# Antibody edits against an AlpA family transcriptional regulator

The target, an AlpA family transcriptional regulator from Psychrobacter: MPTTTLPLEGMSRASTILPLLPFGSTTLWQWSKNGKFPTPVKLSPTITAWRNRDVLNWLEQWHLDESEINNSVNNEVGGC

The starting antibody Fv, numbered sequentially along each chain: VH: EVTLKESGPALVKPTQTLTLTCTFSGFSLSDDLNAVGWIRQPPGKALEWLANIKSKDKKYYNPSLKNRLTISKDTSKNQVVLTMTNMDPVDTATYYCARIEHGAYDVWGQGTMVTVSS VL: DIQMTQSPSSLSASVGDRVTITCLASEDVDISLAWYQQKPGKAPKLLIYAADVLESGVPSRFSGSGSGTDYTLTISSLQPEDFATYYCQQYDKDPLTFGGGTKVEIK

In silico complex, binder last:
């Protein structure tokens, strides 16, 4: 099993979730602000965390969307 | 555009209470994504954190100054007020208010110089 | 309290030089680290947050790196407007603490 999975319950900070994401820090903060990634919780003025279930749900949907994109590319390549 | 501006007296006497007001625009403290803090800088010295306040009136103070500081807000006026009691010449500094968006202070006011002397 | 130690405290450099400033935290700050630029008589300006995320409108010659206790600000090619004092700041734990500053001067 991957050593960097999240438990279903609880919250995690950026350093914990970044290794699991298909993108880096800049995108994490931009997409958290614009709605492309789950909105974080502000535990204090300076401490930001994400709900683990929101991150895991987002990752599941991302894999499904990526699979749909790959099917489109495969159809174009194989398309006769 | 986000702006903040500090206002208050330029000169206070030792033992007096300093009251500073931060007036801001372009964001609201009614939303949980924003917070405002106060930071000071003595002439030629490093920055020192004083206090933060966020939505729902949650307040955070530098413990070394906790007994002297009070932070409050008026969300309808877009204002945050800092009160510091028992001023001393060592408290002479430029006082800044600043917004917190991503944990860091992303927009700062211009600062106001406060001199404490007899 | 987390002490933030910047080095060097000052440096002299020429336009076009690569400049590296380091920030050492007395304990792990979990990438909750910001860099500010301050010019004389002006308020600080945020350059970088979360150790390596460039603030909007900041030139790409600025970059940040590091984790744990060791963090670095790099200016890849120094410009005339970059002569200033630079501060690091941790926001992992209260009290929020700043480094002592690094003054970058014209050689």
């Amino acid at each position: 099993m991957p050593t960097t999975t999240l438990p279903l319950e609880g919250m995690s900070r950026a350093s914990t979730i970044l290794p699991l994401l298909p993108f880096g820090s800049t995108t994490l903060w931009q997409w958290s602000k614009n709605g492309k990634f789950p909105t974080p919780v502000k535990l204090s003025p300076t401490i930001t965390a994400w709900r683990n279930r929101d991150v895991l749900n987002w990752l599941e949907q991302w894999h499904l969307d990526e699979s749909e994109i790959n099917n489109s590319v495969n159809n174009e390549v194989g398309g006769c | 555009e986000v702006t903040l501006k500090e206002s208050g007296p330029a000169l206070v006497k030792p033992t007096q209470t300093l009251t500073l007001t931060c007036t801001f625009s372009g964001f609201s403290l009614s939303d949980d994504l924003n917070a405002v803090g106060w930071i000071r800088q003595p002439p030629g010295k490093a920055l020192e954190w004083l206090a933060n306040i966020k939505s729902k009136d949650k307040k955070y103070y530098n413990p070394s100054l906790k007994n002297r500081l009070t932070i409050s807000k008026d969300t309808s006026k877009n204002q945050v007020v800092l009160t510091m009691t028992n001023m001393d010449p060592v408290d002479t500094a430029t006082y800044y208010c600043a917004r917190i968006e991503h944990g860091a202070y992303d927009v700062w006011g211009q600062g106001t110089m406060v001199t404490v002397s007899s | 309290d987390i002490q933030m130690t910047q080095s060097p405290s000052s440096l002299s450099a020429s336009v076009g030089d690569r400049v590296t400033i380091t920030c050492l935290a007395s304990e792990d700050v979990d990438i909750s680290l910001a860099w500010y630029q301050q010019k004389p008589g002006k308020a600080p300006k945020l350059l970088i947050y979360a150790a390596d995320v460039l603030e909007s409108g900041v030139p790409s010659r600025f970059s940040g790196s590091g984790s744990g206790t060791d963090y670095t600000l790099t200016i890849s090619s120094l410009q005339p407007e970059d002569f200033a004092t630079y501060y690091c700041q941790q926001y992992d734990k209260d009290p929020l603490t700043f480094g002592g500053g690094t003054k970058v001067e014209i050689k």

All structures and outcomes here are computed predictions, plausible but untested by experiment.

## 1. Heavy L33R

Heavy L33, in CDR-H1, only grazes target K42. What happens when arginine takes its place?

Result: Predicted binding is stronger, and this mutant becomes the running best. The arginine also only grazes target K42, so the contacts do not explain the gain.

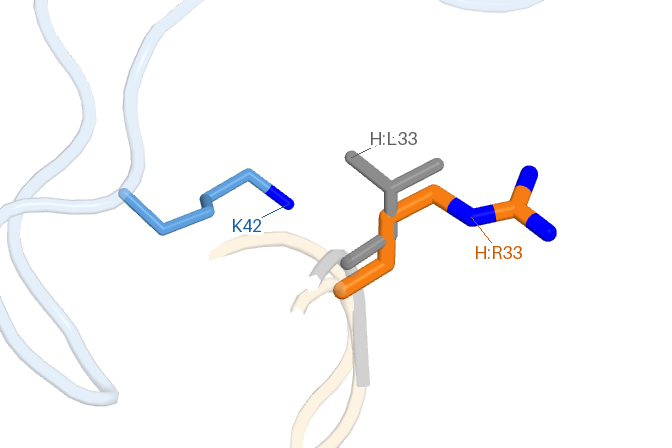
Heavy L33R beside target K42, with the old side chain gray, the new one orange and the target residue blue. The close-ups each come from a single predicted structure, whose polar contacts are dashed; some don't hold up in repeat predictions, and the text doesn't count them.

## 2. Light Y91Q

Light Y91, in CDR-L3, rests against target T46 and hydrogen-bonds to it through its own backbone. How does glutamine compare?

Result: The mutant ranks worse. Glutamine keeps both interactions, but heavy K54 and E101 lose their contacts with target K42. The ring may help hold the neighboring loops in place.

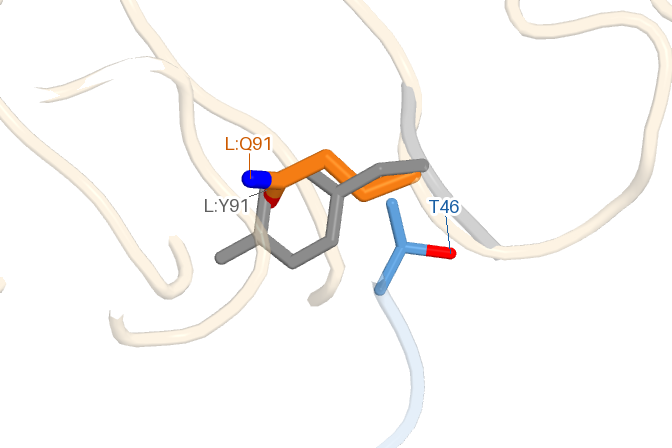
Light Y91Q beside target T46.

## 3. Heavy H102I and light S32D

Heavy H102, in CDR-H3, lies against target W29, while light S32, in CDR-L1, hydrogen-bonds to target R13. What follows when they become isoleucine and aspartate?

Result: Predicted binding is far weaker. Isoleucine touches target W29 and K33, and its backbone hydrogen-bonds to target K42 and T48. Aspartate forms a salt bridge with target R13, while heavy K54 loses target K42. These contacts do not readily explain the drop, and neither edit can be blamed alone.

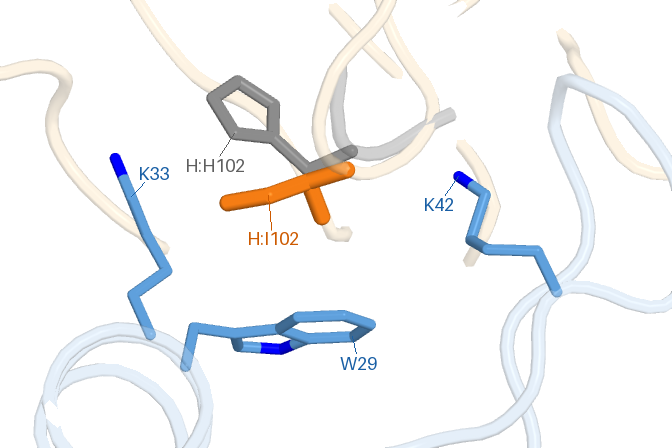
Heavy H102I with target W29, K33 and K42.

## 4. Light Y49P

Light Y49, a framework residue, sits against target W29. What does proline do here?

Result: The mutant ranks far worse, and no reliable binding arrangement emerges. Proline removes both an aromatic ring and a backbone hydrogen-bond donor, so it may cost the tryptophan contact and distort the framework.

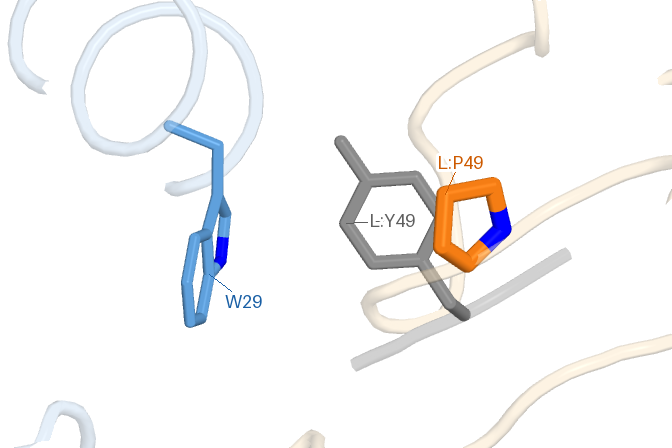
Light Y49P beside target W29.

## 5. Heavy K54S and light I31L

Heavy K54, in CDR-H2, lies along target K42, S44 and P45, and light I31, in CDR-L1, touches target S15. How do serine and leucine fare in their places?

Result: This mutant ranks better, and both edits join heavy L33R in the running best. Serine touches only target P45, and leucine keeps the contact with target S15. Removing a positive charge beside target K42 may ease repulsion, though the gain could come from either edit.

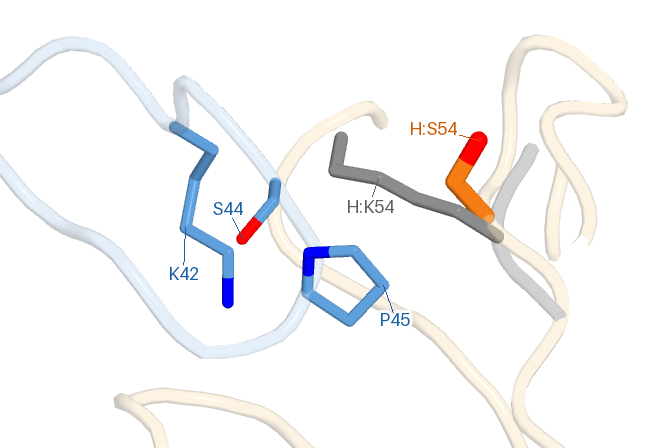
Heavy K54S with target K42, S44 and P45.

## 6. Heavy Y60R and light L31R

Heavy Y60, in CDR-H2, covers target S44 and P45, and light L31 meets target S15. What if both become arginine?

Result: Predicted binding is weaker. Heavy R60 keeps only target P45, and light R31 leaves target S15 to brush S25. Elsewhere, heavy K58 hydrogen-bonds to the backbone of target L43, heavy I100 reaches target T46, and heavy H102 reaches target K33. Lost packing or added positive charge near this basic surface may outweigh those gains.

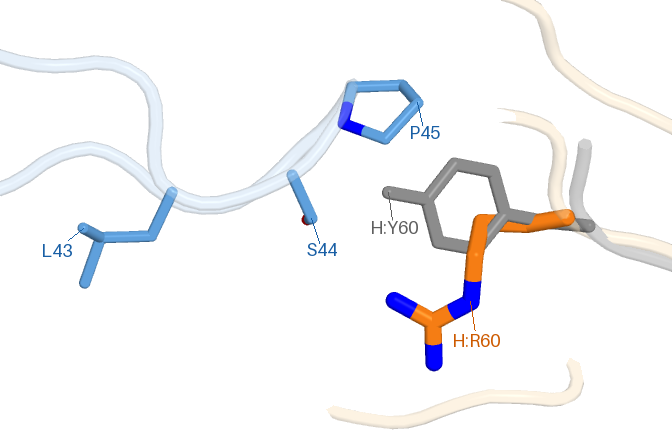
Heavy Y60R with target L43, S44 and P45.

## 7. Heavy A35I

Heavy A35, in CDR-H1, sets its methyl group against target P45. What is the effect of isoleucine?

Result: It ranks worse than the running best. Isoleucine touches target K42 as well as P45, and heavy H102 gains target K33. However, heavy S54 and I100 lose target P45, and heavy Y60 loses target S44. The branched side chain probably crowds the pocket around the proline.

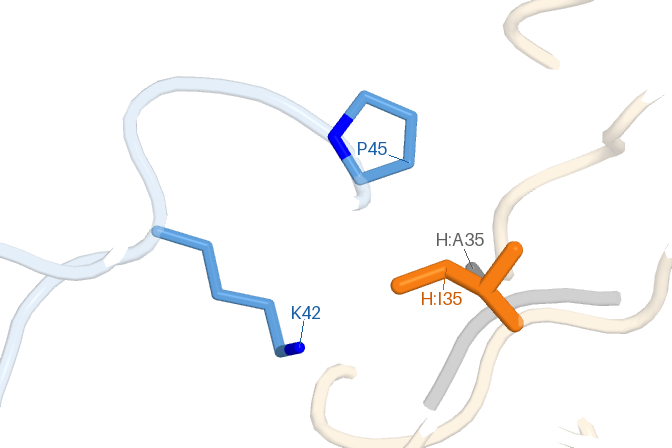
Heavy A35I with target K42 and P45.

## 8. Light V53G and light D92Y

Light V53, in CDR-L2, contacts the target helix at S25, T26 and W29. Light D92, in CDR-L3, forms a salt bridge with target R13. What comes of changing them to glycine and tyrosine?

Result: Predicted binding is much weaker. Glycine just skims target T26, and tyrosine leans on target R13 without pairing its charge. Light D30 also loses its salt bridge to that arginine. Both lost packing and lost charge pairing are plausible causes, and their shares cannot be separated.

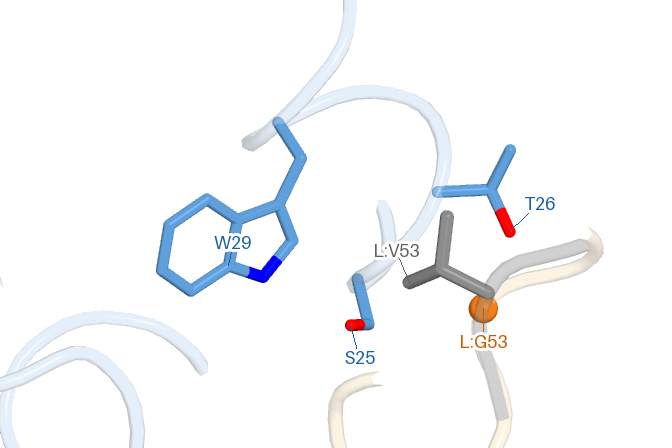
Light V53G with target S25, T26 and W29.

## 9. Heavy D32S and heavy H102F

Heavy D32, in CDR-H1, scarcely reaches target K42, and heavy H102 touches target W29. How does a mutant with serine and phenylalanine at these positions rank?

Result: It ranks about the same, so neither edit is kept. Serine remains marginal to target K42, while phenylalanine spreads over target W29, S32 and K33. The edits may each be neutral, or they may offset one another.

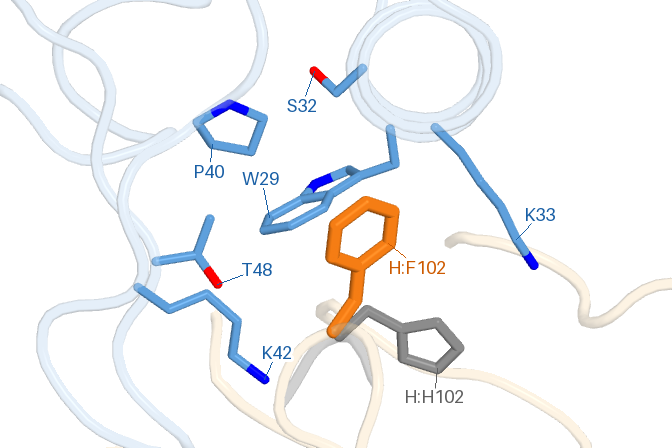
Heavy H102F with target W29, S32, K33, P40, K42 and T48.

## 10. Light S32E

Light S32 hydrogen-bonds to target R13. What happens with glutamate there as the only edit?

Result: Predicted binding weakens, although glutamate lies against target R13 and forms a salt bridge with it. Light D30 and D92 already pair with that arginine, so another acid may crowd like charges together. This would also fit mutant 3, which carries aspartate here.

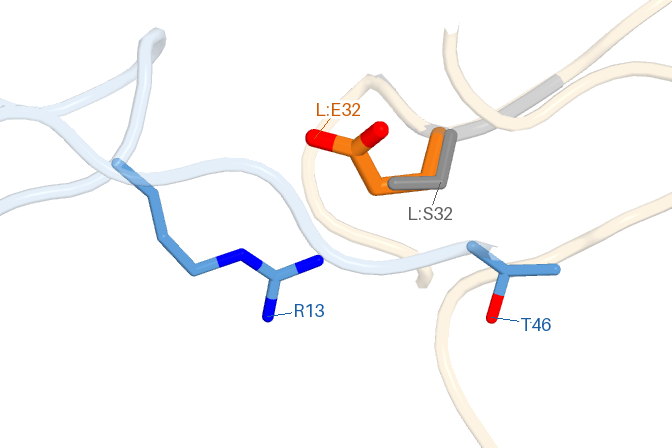
Light S32E with target R13 and T46.

## 11. Heavy E101D and heavy H102F

Heavy E101, in CDR-H3, forms a salt bridge with target K33, and its backbone hydrogen-bonds to target K42. Heavy H102 meets target W29. What do aspartate and phenylalanine change?

Result: Predicted binding is essentially unchanged, and the running best stays. Aspartate pairs with target K33 and K42, phenylalanine contacts target W29, K33, P40, K42 and T48, and light Y49 gains a hydrogen bond to target K33. The backbone bond from heavy position 101 is gone, so the mutant may simply trade interactions of similar worth.

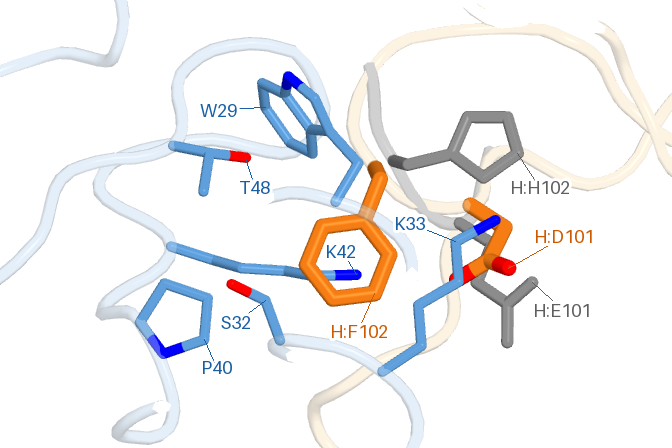
Heavy E101D and H102F with target W29, S32, K33, P40, K42 and T48.

## 12. Light Y91H

Light Y91 holds target T46 through packing and a backbone hydrogen bond. How does histidine perform in its place?

Result: The mutant ranks worse. Histidine still touches target T46, but the hydrogen bond disappears. Since glutamine also ranks worse while keeping that bond, the shared cause is probably the loss of tyrosine's larger ring.

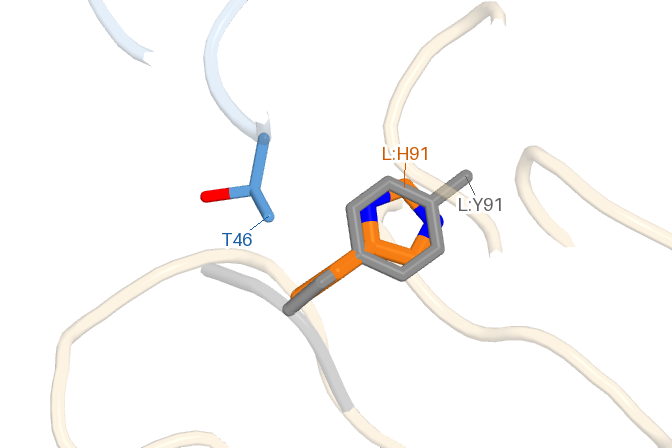
Light Y91H beside target T46.

## 13. Heavy I100Y

Heavy I100, in CDR-H3, presses against target P45. What follows from a change to tyrosine?

Result: Predicted binding is far weaker, and the antibody cannot be placed on the target with confidence. Tyrosine is probably too large for the space around target P45, echoing heavy A35I.

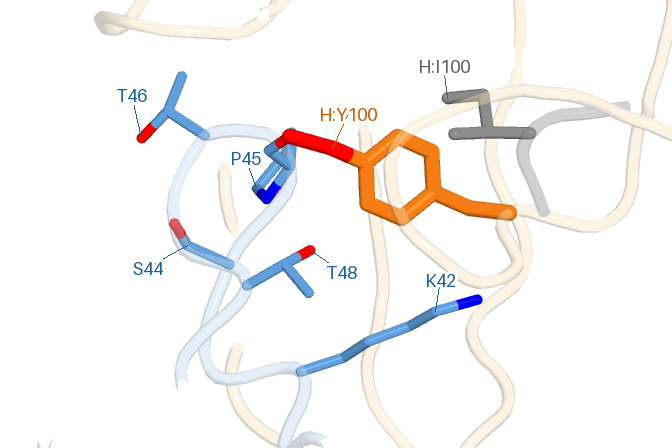
Heavy I100Y with target K42, S44, P45, T46 and T48.

## 14. Heavy G103L and light L31H

Heavy G103, in CDR-H3, lies just within reach of target K42, P45 and T46, and light L31 touches target S15. What if they become leucine and histidine?

Result: This pair ranks far worse and leaves the modelled complex uncertain. Leucine may not fit where glycine lets the loop approach the target, but the histidine could also contribute.

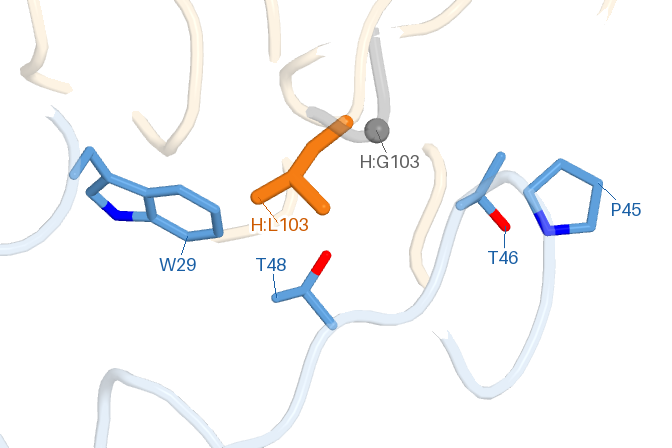
Heavy G103L laid onto the earlier design's pose, with target W29, P45, T46 and T48.

## 15. Light Y49I

Light Y49 lies against target W29. How does isoleucine, hydrophobic and branched, compare?

Result: Predicted binding is weaker, and isoleucine makes no consistent contact with the target. Together with the proline mutant, this suggests that meeting the tryptophan takes the reach and flat face of an aromatic ring.

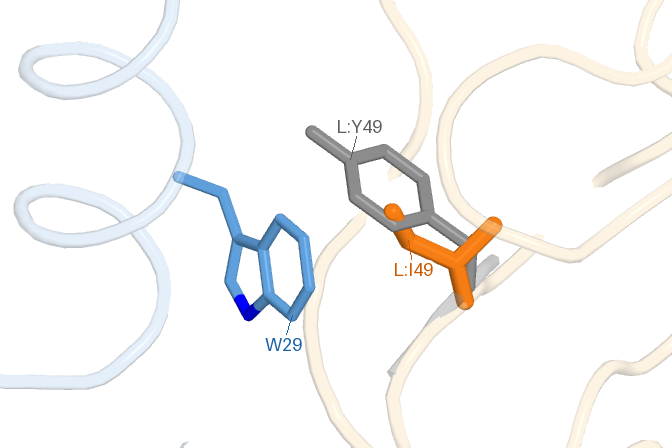
Light Y49I beside target W29.

## 16. Heavy H102F

Heavy H102 contacts target W29. What does phenylalanine do without an accompanying edit?

Result: The mutant ranks about level with the running best and is not carried forward. Phenylalanine touches target W29, S32, K33, P40 and K42, yet the wider footprint brings no predicted gain. Either ring may already supply the contact that matters, with the tryptophan.

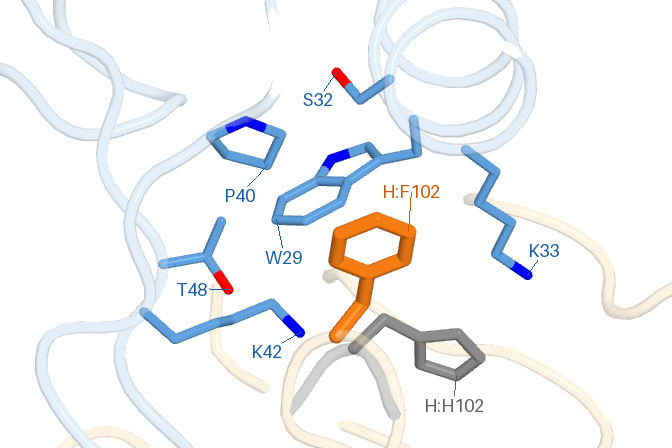
Heavy H102F with target W29, S32, K33, P40, K42 and T48.

## 17. Heavy G103T and light V53S

Heavy G103 skims target K42, P45 and T46, while light V53 rests on target S25, T26 and W29. How do threonine and serine fare there?

Result: The mutant ranks far worse. Threonine touches target W29, and serine swaps valine's packing for hydrogen bonds to target S25 and the backbone of T26. Heavy H102 gains a backbone hydrogen bond to target T48, but heavy S54 loses target P45 and light D52 loses its bond to target S25. A shifted CDR-H3, lost nonpolar contact with the helix, or both may be responsible.

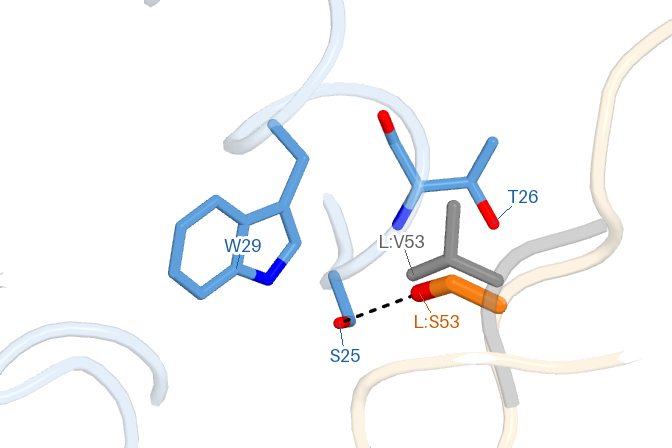
Light V53S with target S25, T26 and W29.

## What this target wants from a binder

The overall best is mutant 5, which carries heavy L33R, heavy K54S and light I31L. It ranks far better than the start, and its interface is predicted with confidence.

Its sequence: VH: EVTLKESGPALVKPTQTLTLTCTFSGFSLSDDRNAVGWIRQPPGKALEWLANISSKDKKYYNPSLKNRLTISKDTSKNQVVLTMTNMDPVDTATYYCARIEHGAYDVWGQGTMVTVSS VL: DIQMTQSPSSLSASVGDRVTITCLASEDVDLSLAWYQQKPGKAPKLLIYAADVLESGVPSRFSGSGSGTDYTLTISSLQPEDFATYYCQQYDKDPLTFGGGTKVEIK

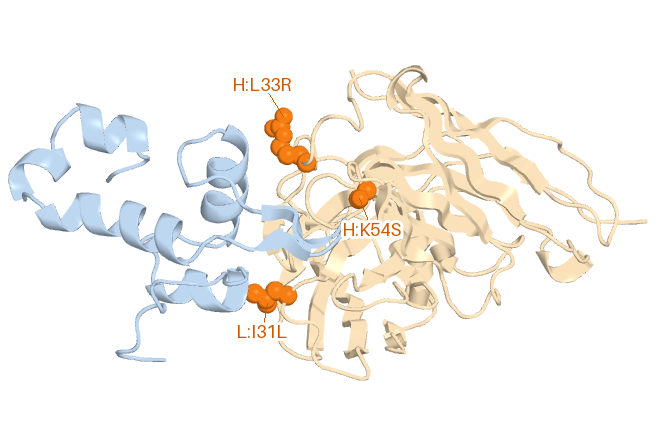
The whole final complex, with the target pale blue, the binder pale orange and the side chains that differ from the start as orange spheres.

Around target P45 and T46, the predictions favor a close fit: small residues at heavy 35 and 54, isoleucine at heavy 100, and tyrosines at heavy 60 and light 91, with glycine nearby at heavy 103.

Along the target helix bearing W29, they favor tyrosine at light 49, nonpolar valine at light 53, and either histidine or phenylalanine at heavy 102. An acid at heavy 101 pairs with target K33.

At target R13, they favor aspartates at light 30 and 92 beside a small, neutral serine at light 32, while an aliphatic residue at light 31 meets target S15. Arginine is preferred to leucine at heavy 33, for reasons the contacts do not show.

The preferences at heavy 54, 60, 101 and 103 and light 31, 53 and 92 rest on paired edits, and that at light 30 on contacts alone, so they are less certain. Overall, the predictions favor avoiding extra bulk around target P45, another acid beside target R13, and the loss of either light Y49 or Y91.